# Designing a minibinder against elongation factor P

The surface this binder covers on elongation factor P, from Erythrobacteraceae, combines a largely nonpolar stretch near the target's N-terminus with strands bearing threonine, isoleucine and several arginines.

Target sequence: MRKAFIFTVAAAQLAITPAQAQMLRTMPHGPYECALPGDASREAWLPQEKESFRIARASRYRNDQGRGTYILKGDELTFTAGPKNGEKLRRTGTNELRSINEDGSTGRLICVRVG

Starting minibinder, 83 residues: SKEFLFLAMLLMLNDFIDEYAEKNGVTDKEKLKEEFLKYYEKENGKKLDFSSEEDVEALEEAMKKKFGGFGKDFLNDFDEDDQ

Predicted structure:
């Protein structure tokens, strides 16, 4: 006698629970410029302009290619729509993000809020 | 993933409703959200399912249509930081 409780009821309530709300955060608004670190034979930073983006309210972002959404859960930011969909960054400071490789390790790209 | 897109769009909706309610003195935010979701369903012929980028665009359009200038201002804050 299993009735009345299938996904339909849960899906009809589009509410974030208090626990989910505490896990979901947003980045400070503004432009983020991204770069790769240099080495001893190069400049300290190698700008990656096509990786750069701007953060706005309600988990939204934009770059020159379009707009989308992201989620910041704990310290892991995942782009969830738009031109960077599927890319992941780790928050390493209030205004700082680093790329995450496919194996989950910290990548070399660093994005910092400017302005 | 679809679960992360779903959560991102829920966050967008909840932030939007919270700001509208705060600015306009609405005390029952859940009722406001329910009324918006019913409006969304009528406009799009289906419930909001957050499954694709087209759903993000449809949500944004519904916000602008239902709430007019407030919705437009909320969604266009990218440009305000450049002035």
């Amino acid at each position: 006698m299993r009735k009345a409780f299938i996904f339909t009821v849960a899906a009809a309530q589009l509410a974030i629970t208090p626990a989910q709300a505490q896990m979901l955060r947003t980045m400070p608004h503004g432009p983020y410029e991204c770069a790769l670190p240099g080495d001893a034979s190069r400049e300290a930073w190698l700008p990656q302009e096509k990786e750069s983006f701007r953060i706005a309210r309600a988990s939204r972002y934009r770059n020159d290619q379009g707009r989308g959404t992201y989620i910041l859960k704990g310290d892991e930011l995942t782009f969830t729509a738009g031109p960077k969909n599927g890319e992941k960054l780790r928050r390493t400071g209030t205004n700082e993000l680093r790329s995450i490789n496919e194996d989950g390790s910290t990548g070399r790209l660093i994005c910092v809020r400017v302005g | 993933s679809k679960e992360f897109l779903f959560l991102a769009m829920l966050l967008m909706l909840n932030d939007f409703i919270d700001e509208y309610a705060e600015k306009n003195g609405v005390t029952d935010k859940e009722k406001l959200k329910e009324e918006f979701l019913k409006y969304y369903e009528k406009e799009n012929g289906k419930k909001l399912d957050f499954s694709s980028e087209e759903d993000v665009e449809a949500l944004e359009e519904a916000m602008k249509k239902k709430f007019g200038g407030f919705g437009k201002d909320f969604l266009n804050d990218f440009d305000e930081d450049d002035q």

All structures and binding outcomes here are computed predictions rather than measurements. Each variant is made from the parent, the best design so far, and compared with it. The starting design has no reliably modelled position on the target.

## Phe4 to Leu, Glu57 to Asp

What happens when binder Phe4 becomes Leu and Glu57 becomes Asp? Predicted affinity rises, and this variant becomes the parent. The binder now settles on the target, with Leu4 in its first helix against target Thr78, while Asp57 in its third helix has no stable partner. The smaller leucine may fit the strand better, but neither substitution is tested alone.

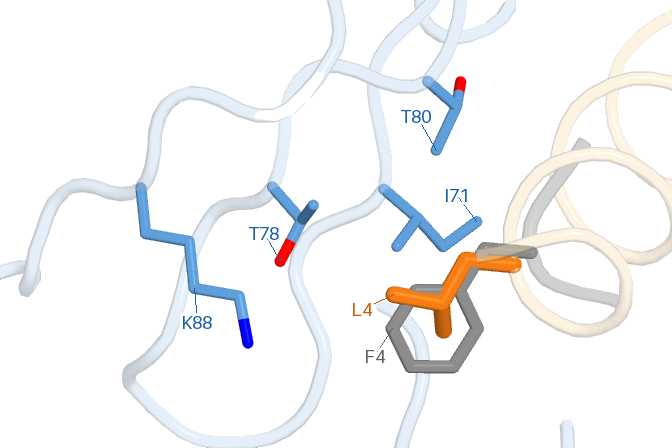
Phe4 to Leu, with the old side chain gray, the new one orange, and target Ile71, Thr78 and Thr80 blue. In every panel, a dashed line is a polar contact in that particular model; the text counts only contacts that most of the models share.

## Ser1 to Thr, Asp77 to Glu, Asp79 to Gln

How do Ser1 to Thr, Asp77 to Glu and Asp79 to Gln fare together? They are predicted to impair binding severely and are dropped. In the parent, binder Ser1 has no steady contact, but Asp77 forms salt bridges with target Arg57 and Arg60, and binder Asp79 with target Arg62. The variant cannot be placed reliably, perhaps because these pairings depend on side-chain length and charge.

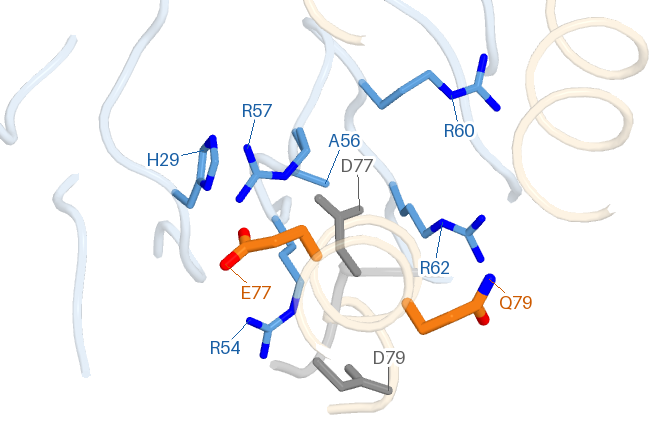
Asp77 to Glu and Asp79 to Gln, with target Arg57, Arg60 and Arg62.

## Phe78 to Leu

What does replacing binder Phe78 with Leu do? Predicted affinity is essentially unchanged, so the parent stays. Both side chains rest against target Ala56, Arg60, Tyr61 and Arg62. The binder loses contacts with target Arg54 and Arg57 but gains some with Arg67, possibly an even trade.

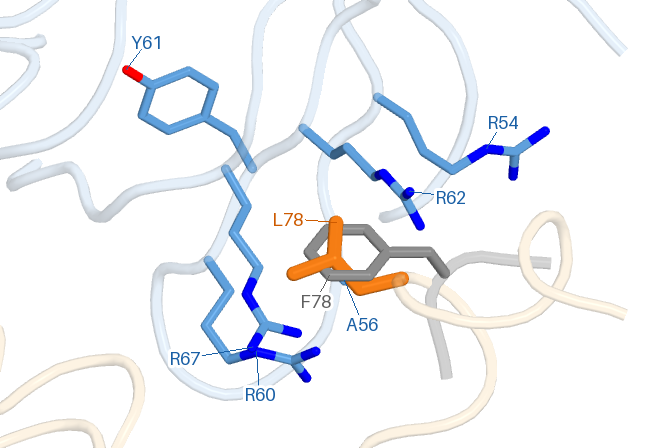
Phe78 to Leu, with target Arg54, Ala56, Arg60 and Arg62.

## Lys47 to Tyr

Does changing binder Lys47 to Tyr matter? The variant is about level by the score and is not kept. Neither residue at this loop position engages the target steadily.

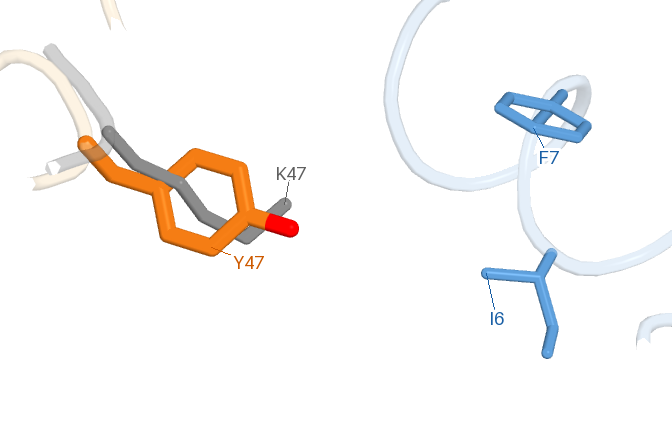
Lys47 to Tyr, with target Ile6 and Phe7.

## Phe6 to Arg

What follows when binder Phe6 becomes Arg? Predicted affinity rises sharply, giving a new parent. Phenylalanine only grazes target Gln13, whereas arginine lies against it and hydrogen-bonds to the backbone of target Gln13 and Ala15. A long hydrogen-bond donor probably suits these carbonyls. Binder Glu3 also gains a hydrogen bond to target Gln20, and binder Glu61 a salt bridge with target Arg67.

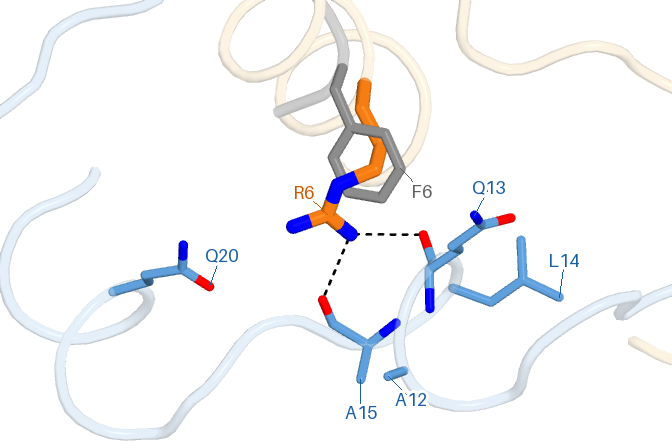
Phe6 to Arg, with target Gln13, Ala15 and Gln20.

## Glu80 to Ser

What is the effect of Glu80 to Ser in the binder's tail? It is predicted to improve binding and is carried forward. Neither residue holds a lasting target contact, so the contacts leave the gain unexplained.

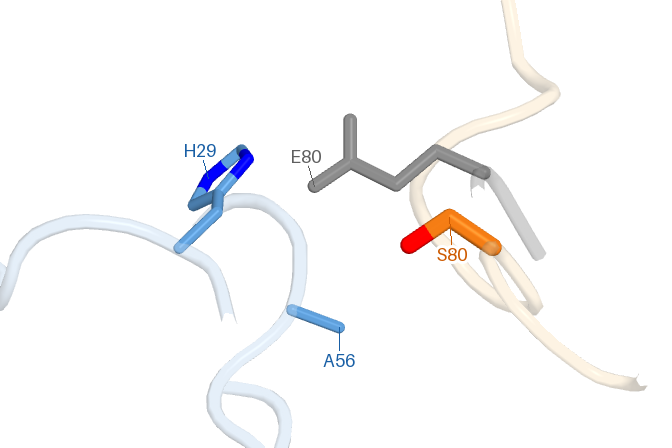
Glu80 to Ser, with target His29 and Ala56.

## Arg6 to Asn, Phe78 to Tyr, Asp81 to Trp

What comes of combining Arg6 to Asn, Phe78 to Tyr and Asp81 to Trp? The variant is far inferior by the score. Binder Phe78 has no steady contact in this parent, while Tyr78 reaches target Arg57 and Arg60; binder position 81 stays unengaged. The shorter Asn6 loses arginine's bonds to the target backbone, a plausible cause that is not tested separately.

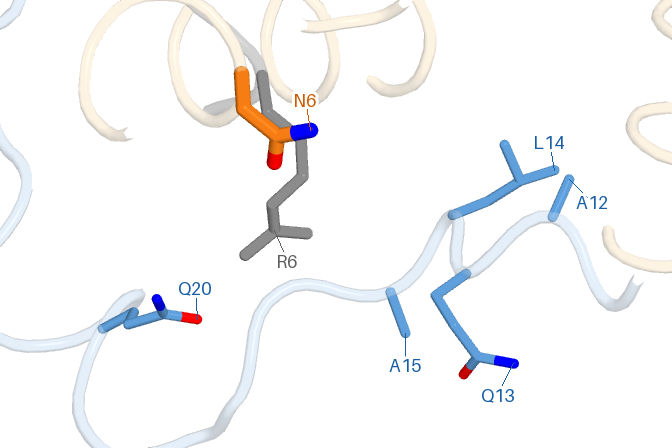
Arg6 to Asn, with target Gln13, Ala15 and Gln20.

## Leu5 to Asn, Arg6 to Leu, Asp15 to Glu

How does the binder respond to Leu5 to Asn, Arg6 to Leu and Asp15 to Glu? Predicted affinity falls steeply. The binder shifts, and its Asn5 adds a hydrogen bond to the backbone of target Thr80. However, its Leu6 side chain cannot donate arginine's hydrogen bonds, and its Glu15 loses aspartate's salt bridge with target Arg57. Both losses may contribute.

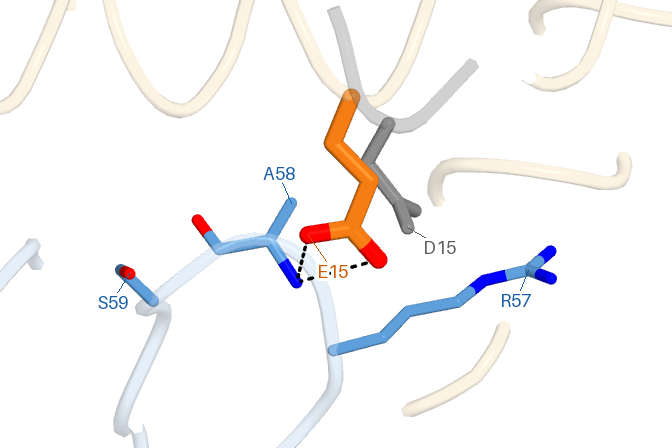
Asp15 to Glu, with target Arg57, Ala58 and Ser59.

## Leu10 to Ile

What if binder Leu10 becomes its isomer, Ile? This is predicted to impair binding, so leucine stays. Both touch target Leu14 and Ile16, but binder Leu37 loses contact with target Leu14. Branching nearer the backbone may disturb this nonpolar cluster.

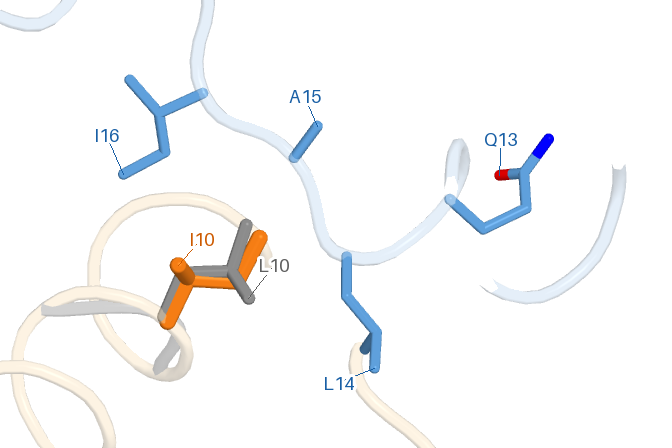
Leu10 to Ile, with target Leu14 and Ile16.

## Ala8 to Asn, Asp79 to Gln

Where do Ala8 to Asn and Asp79 to Gln lead? Predicted affinity falls a long way, and no dependable complex emerges. In the parent, binder Ala8 sits against target Thr69 and Ile71, and its backbone hydrogen-bonds to target Ser59. Binder Asp79 has no stable partner here, so crowding at position 8 is a reasonable but unproven explanation.

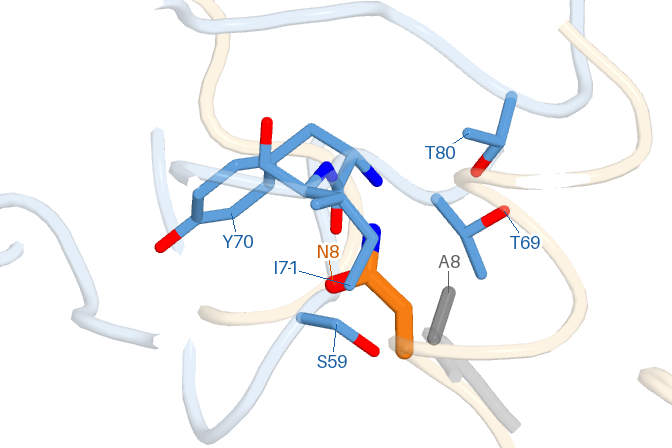
Ala8 to Asn, laid onto the earlier design's pose, with target Ser59, Thr69 and Ile71.

## Asp15 to Glu

What does binder Asp15 to Glu do alone? It is predicted to impair binding greatly. Glutamate trades the salt bridge with target Arg57 for a hydrogen bond to the backbone of target Ala58. Binder Ala8 and Leu11 also lose target Ser59, suggesting that the extra length nudges the first helix out of place in this parent.

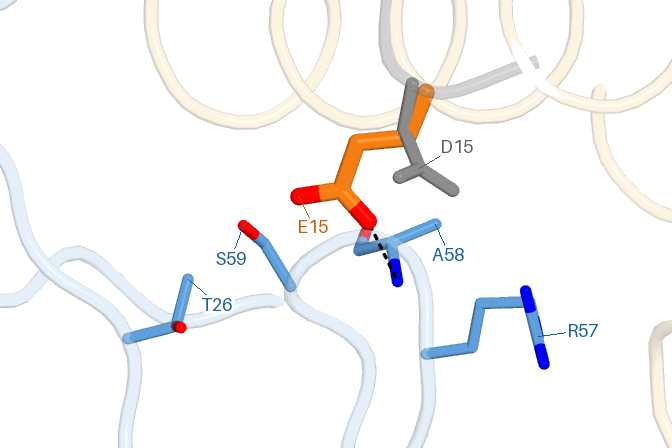
Asp15 to Glu, with target Thr26, Arg57, Ala58 and Ser59.

## Phe78 to Leu in the current parent

How does Phe78 to Leu fare now that the binder carries Arg6 and Ser80? This time it is inferior by the score. Leucine touches target Arg60, but binder Asp57 loses the salt bridge it now makes with that arginine, which may outweigh the gain. A substitution's effect can depend on its parent.

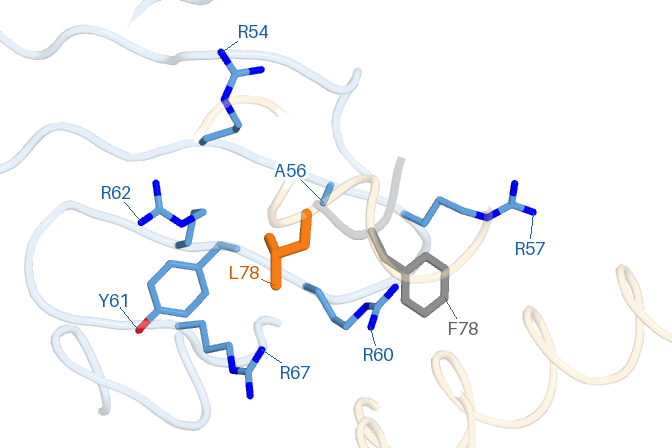
Phe78 to Leu, with target Arg57, Arg60 and Arg67.

## Phe78 to His

And if binder Phe78 becomes His? Predicted affinity falls sharply. Neither ring contacts the target steadily, so local contacts offer no explanation. Farther away, the binder's first helix gains contacts with target Ile16 and Ala58 but loses some with Ser59 and Ile71, hinting at an indirect effect.

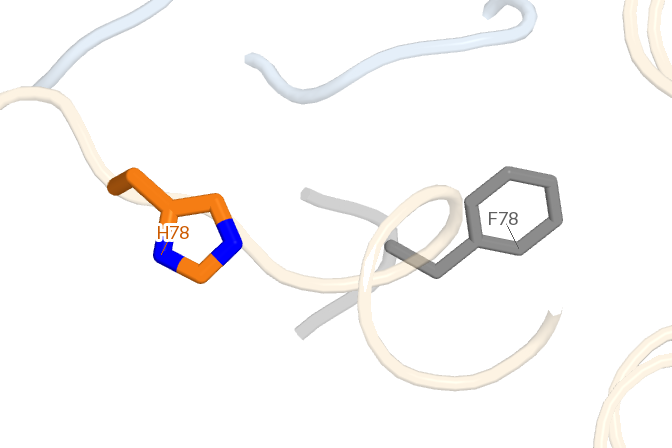
Phe78 to His, with the old binder laid onto the new pose and no target residue near enough to draw.

## Asp15 to Asn, Asp57 to Ile

What results from binder Asp15 to Asn with Asp57 to Ile? By the score, the pair is far inferior. Binder position 15 loses its salt bridge with target Arg57, and binder position 57 loses those with target Arg60 and Arg67. Removing negative charge opposite arginines is the likely cost, though each substitution's share is unknown.

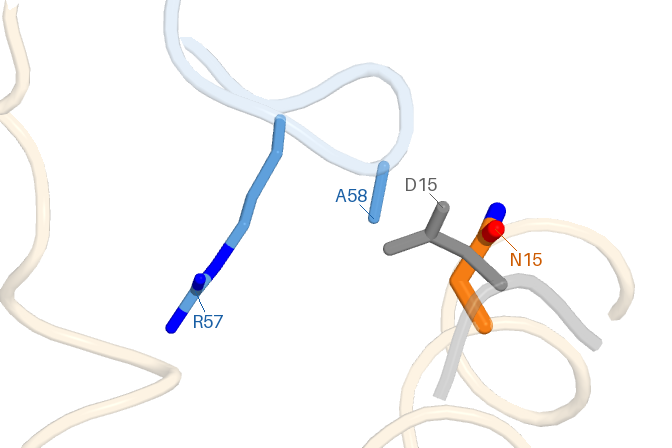
Asp15 to Asn, with target Arg57 and Ala58.

## Val56 to Trp

How does Val56 to Trp in the binder's third helix turn out? It is predicted to impair binding severely. Valine rests against target Thr69, whereas the variant finds no convincing placement. The bulky indole probably lacks room there.

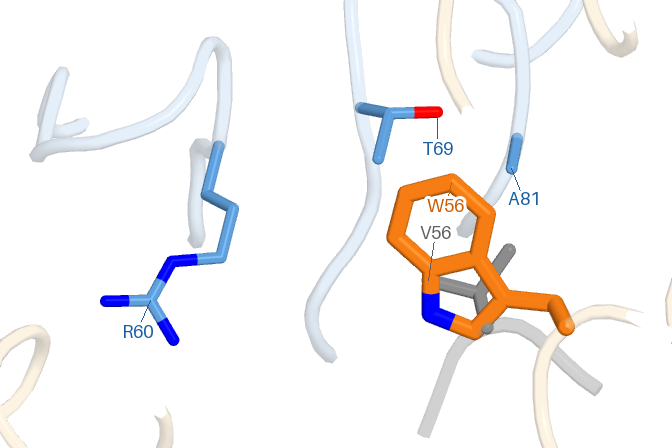
Val56 to Trp, with target Arg60, Thr69 and Ala81.

## Leu4 to Lys, Asp15 to Tyr

What about Leu4 to Lys with Asp15 to Tyr? Predicted affinity falls steeply, and the binder's position becomes uncertain. Lysine puts a charge where leucine meets target Ile71 and Thr78, while tyrosine removes the charge paired with target Arg57. Either or both could be responsible.

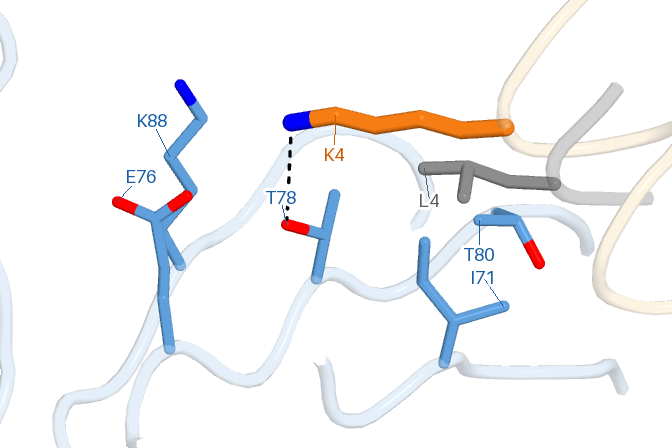
Leu4 to Lys, with target Ile71, Thr78 and Lys88.

## Asp15 to Glu, Leu75 to Phe, Phe78 to Trp

What happens with Asp15 to Glu, Leu75 to Phe and Phe78 to Trp together? Predicted affinity rises, and all three are kept. Binder positions 75 and 78 lack steady contacts in the parent. Now Phe75 meets target Arg60, while binder Trp78 lies across target Arg54, Ala56, Arg60, Tyr61 and Arg62, its backbone hydrogen-bonding to Arg54.

Binder Glu15 again bonds to the backbone of target Ala58. Since that substitution alone is strongly unfavorable, the aromatic pair probably compensates, as broad rings pack well against arginines. Their separate contributions are unknown.

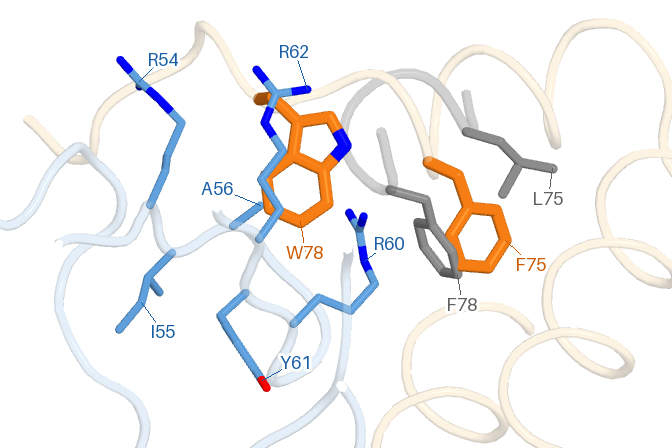
Phe78 to Trp and Leu75 to Phe, with the old binder laid onto the new pose, beside target Arg54, Arg60 and Arg62.

## The resulting design

This last variant is the best overall and far superior to the start by the score. It carries Phe4 to Leu, Phe6 to Arg, Asp15 to Glu, Glu57 to Asp, Leu75 to Phe, Phe78 to Trp and Glu80 to Ser, and its interface is confidently predicted.

Final sequence: SKELLRLAMLLMLNEFIDEYAEKNGVTDKEKLKEEFLKYYEKENGKKLDFSSEEDVDALEEAMKKKFGGFGKDFFNDWDSDDQ

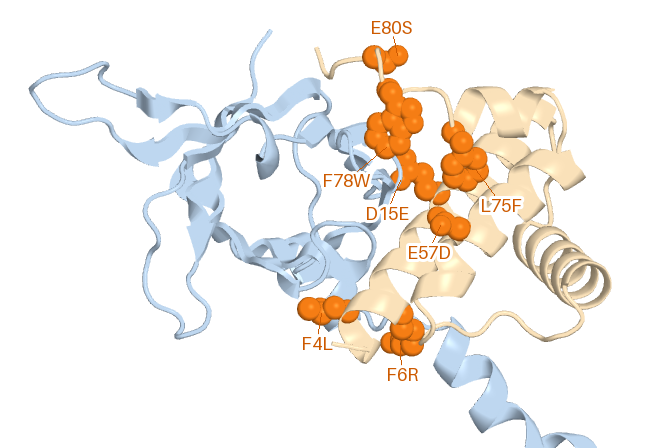
The whole final complex, with the target pale blue, the binder pale orange and side chains that differ from the start as orange spheres.

## What this target wants from a binder

The predictions favor a first helix with a nonpolar face: binder Leu4, Leu7 and a small Ala8 against target Ile71, and binder Leu10 against target Leu14 and Ile16. At binder position 6, they favor arginine, which reaches the backbone of target Gln13 and Ala15.

Around the target's arginines, the models prefer acids and aromatic rings. Binder Asp57, Glu60 and Glu61 pair with target Arg67, and binder Asp77 with target Arg57 and Arg60. Binder Phe75 and Trp78 together cover the patch around target Arg60. Binder position 15 does best with an acid, with glutamate favored only alongside that aromatic pair.

The predictions argue against a bulky ring at binder position 56, isoleucine at 10, and histidine or leucine at 78. Less certainly, since the evidence comes from combined substitutions, they discourage placing a charge at position 4, enlarging Ala8, replacing Arg6 or neutralizing the acids that face the target's arginines.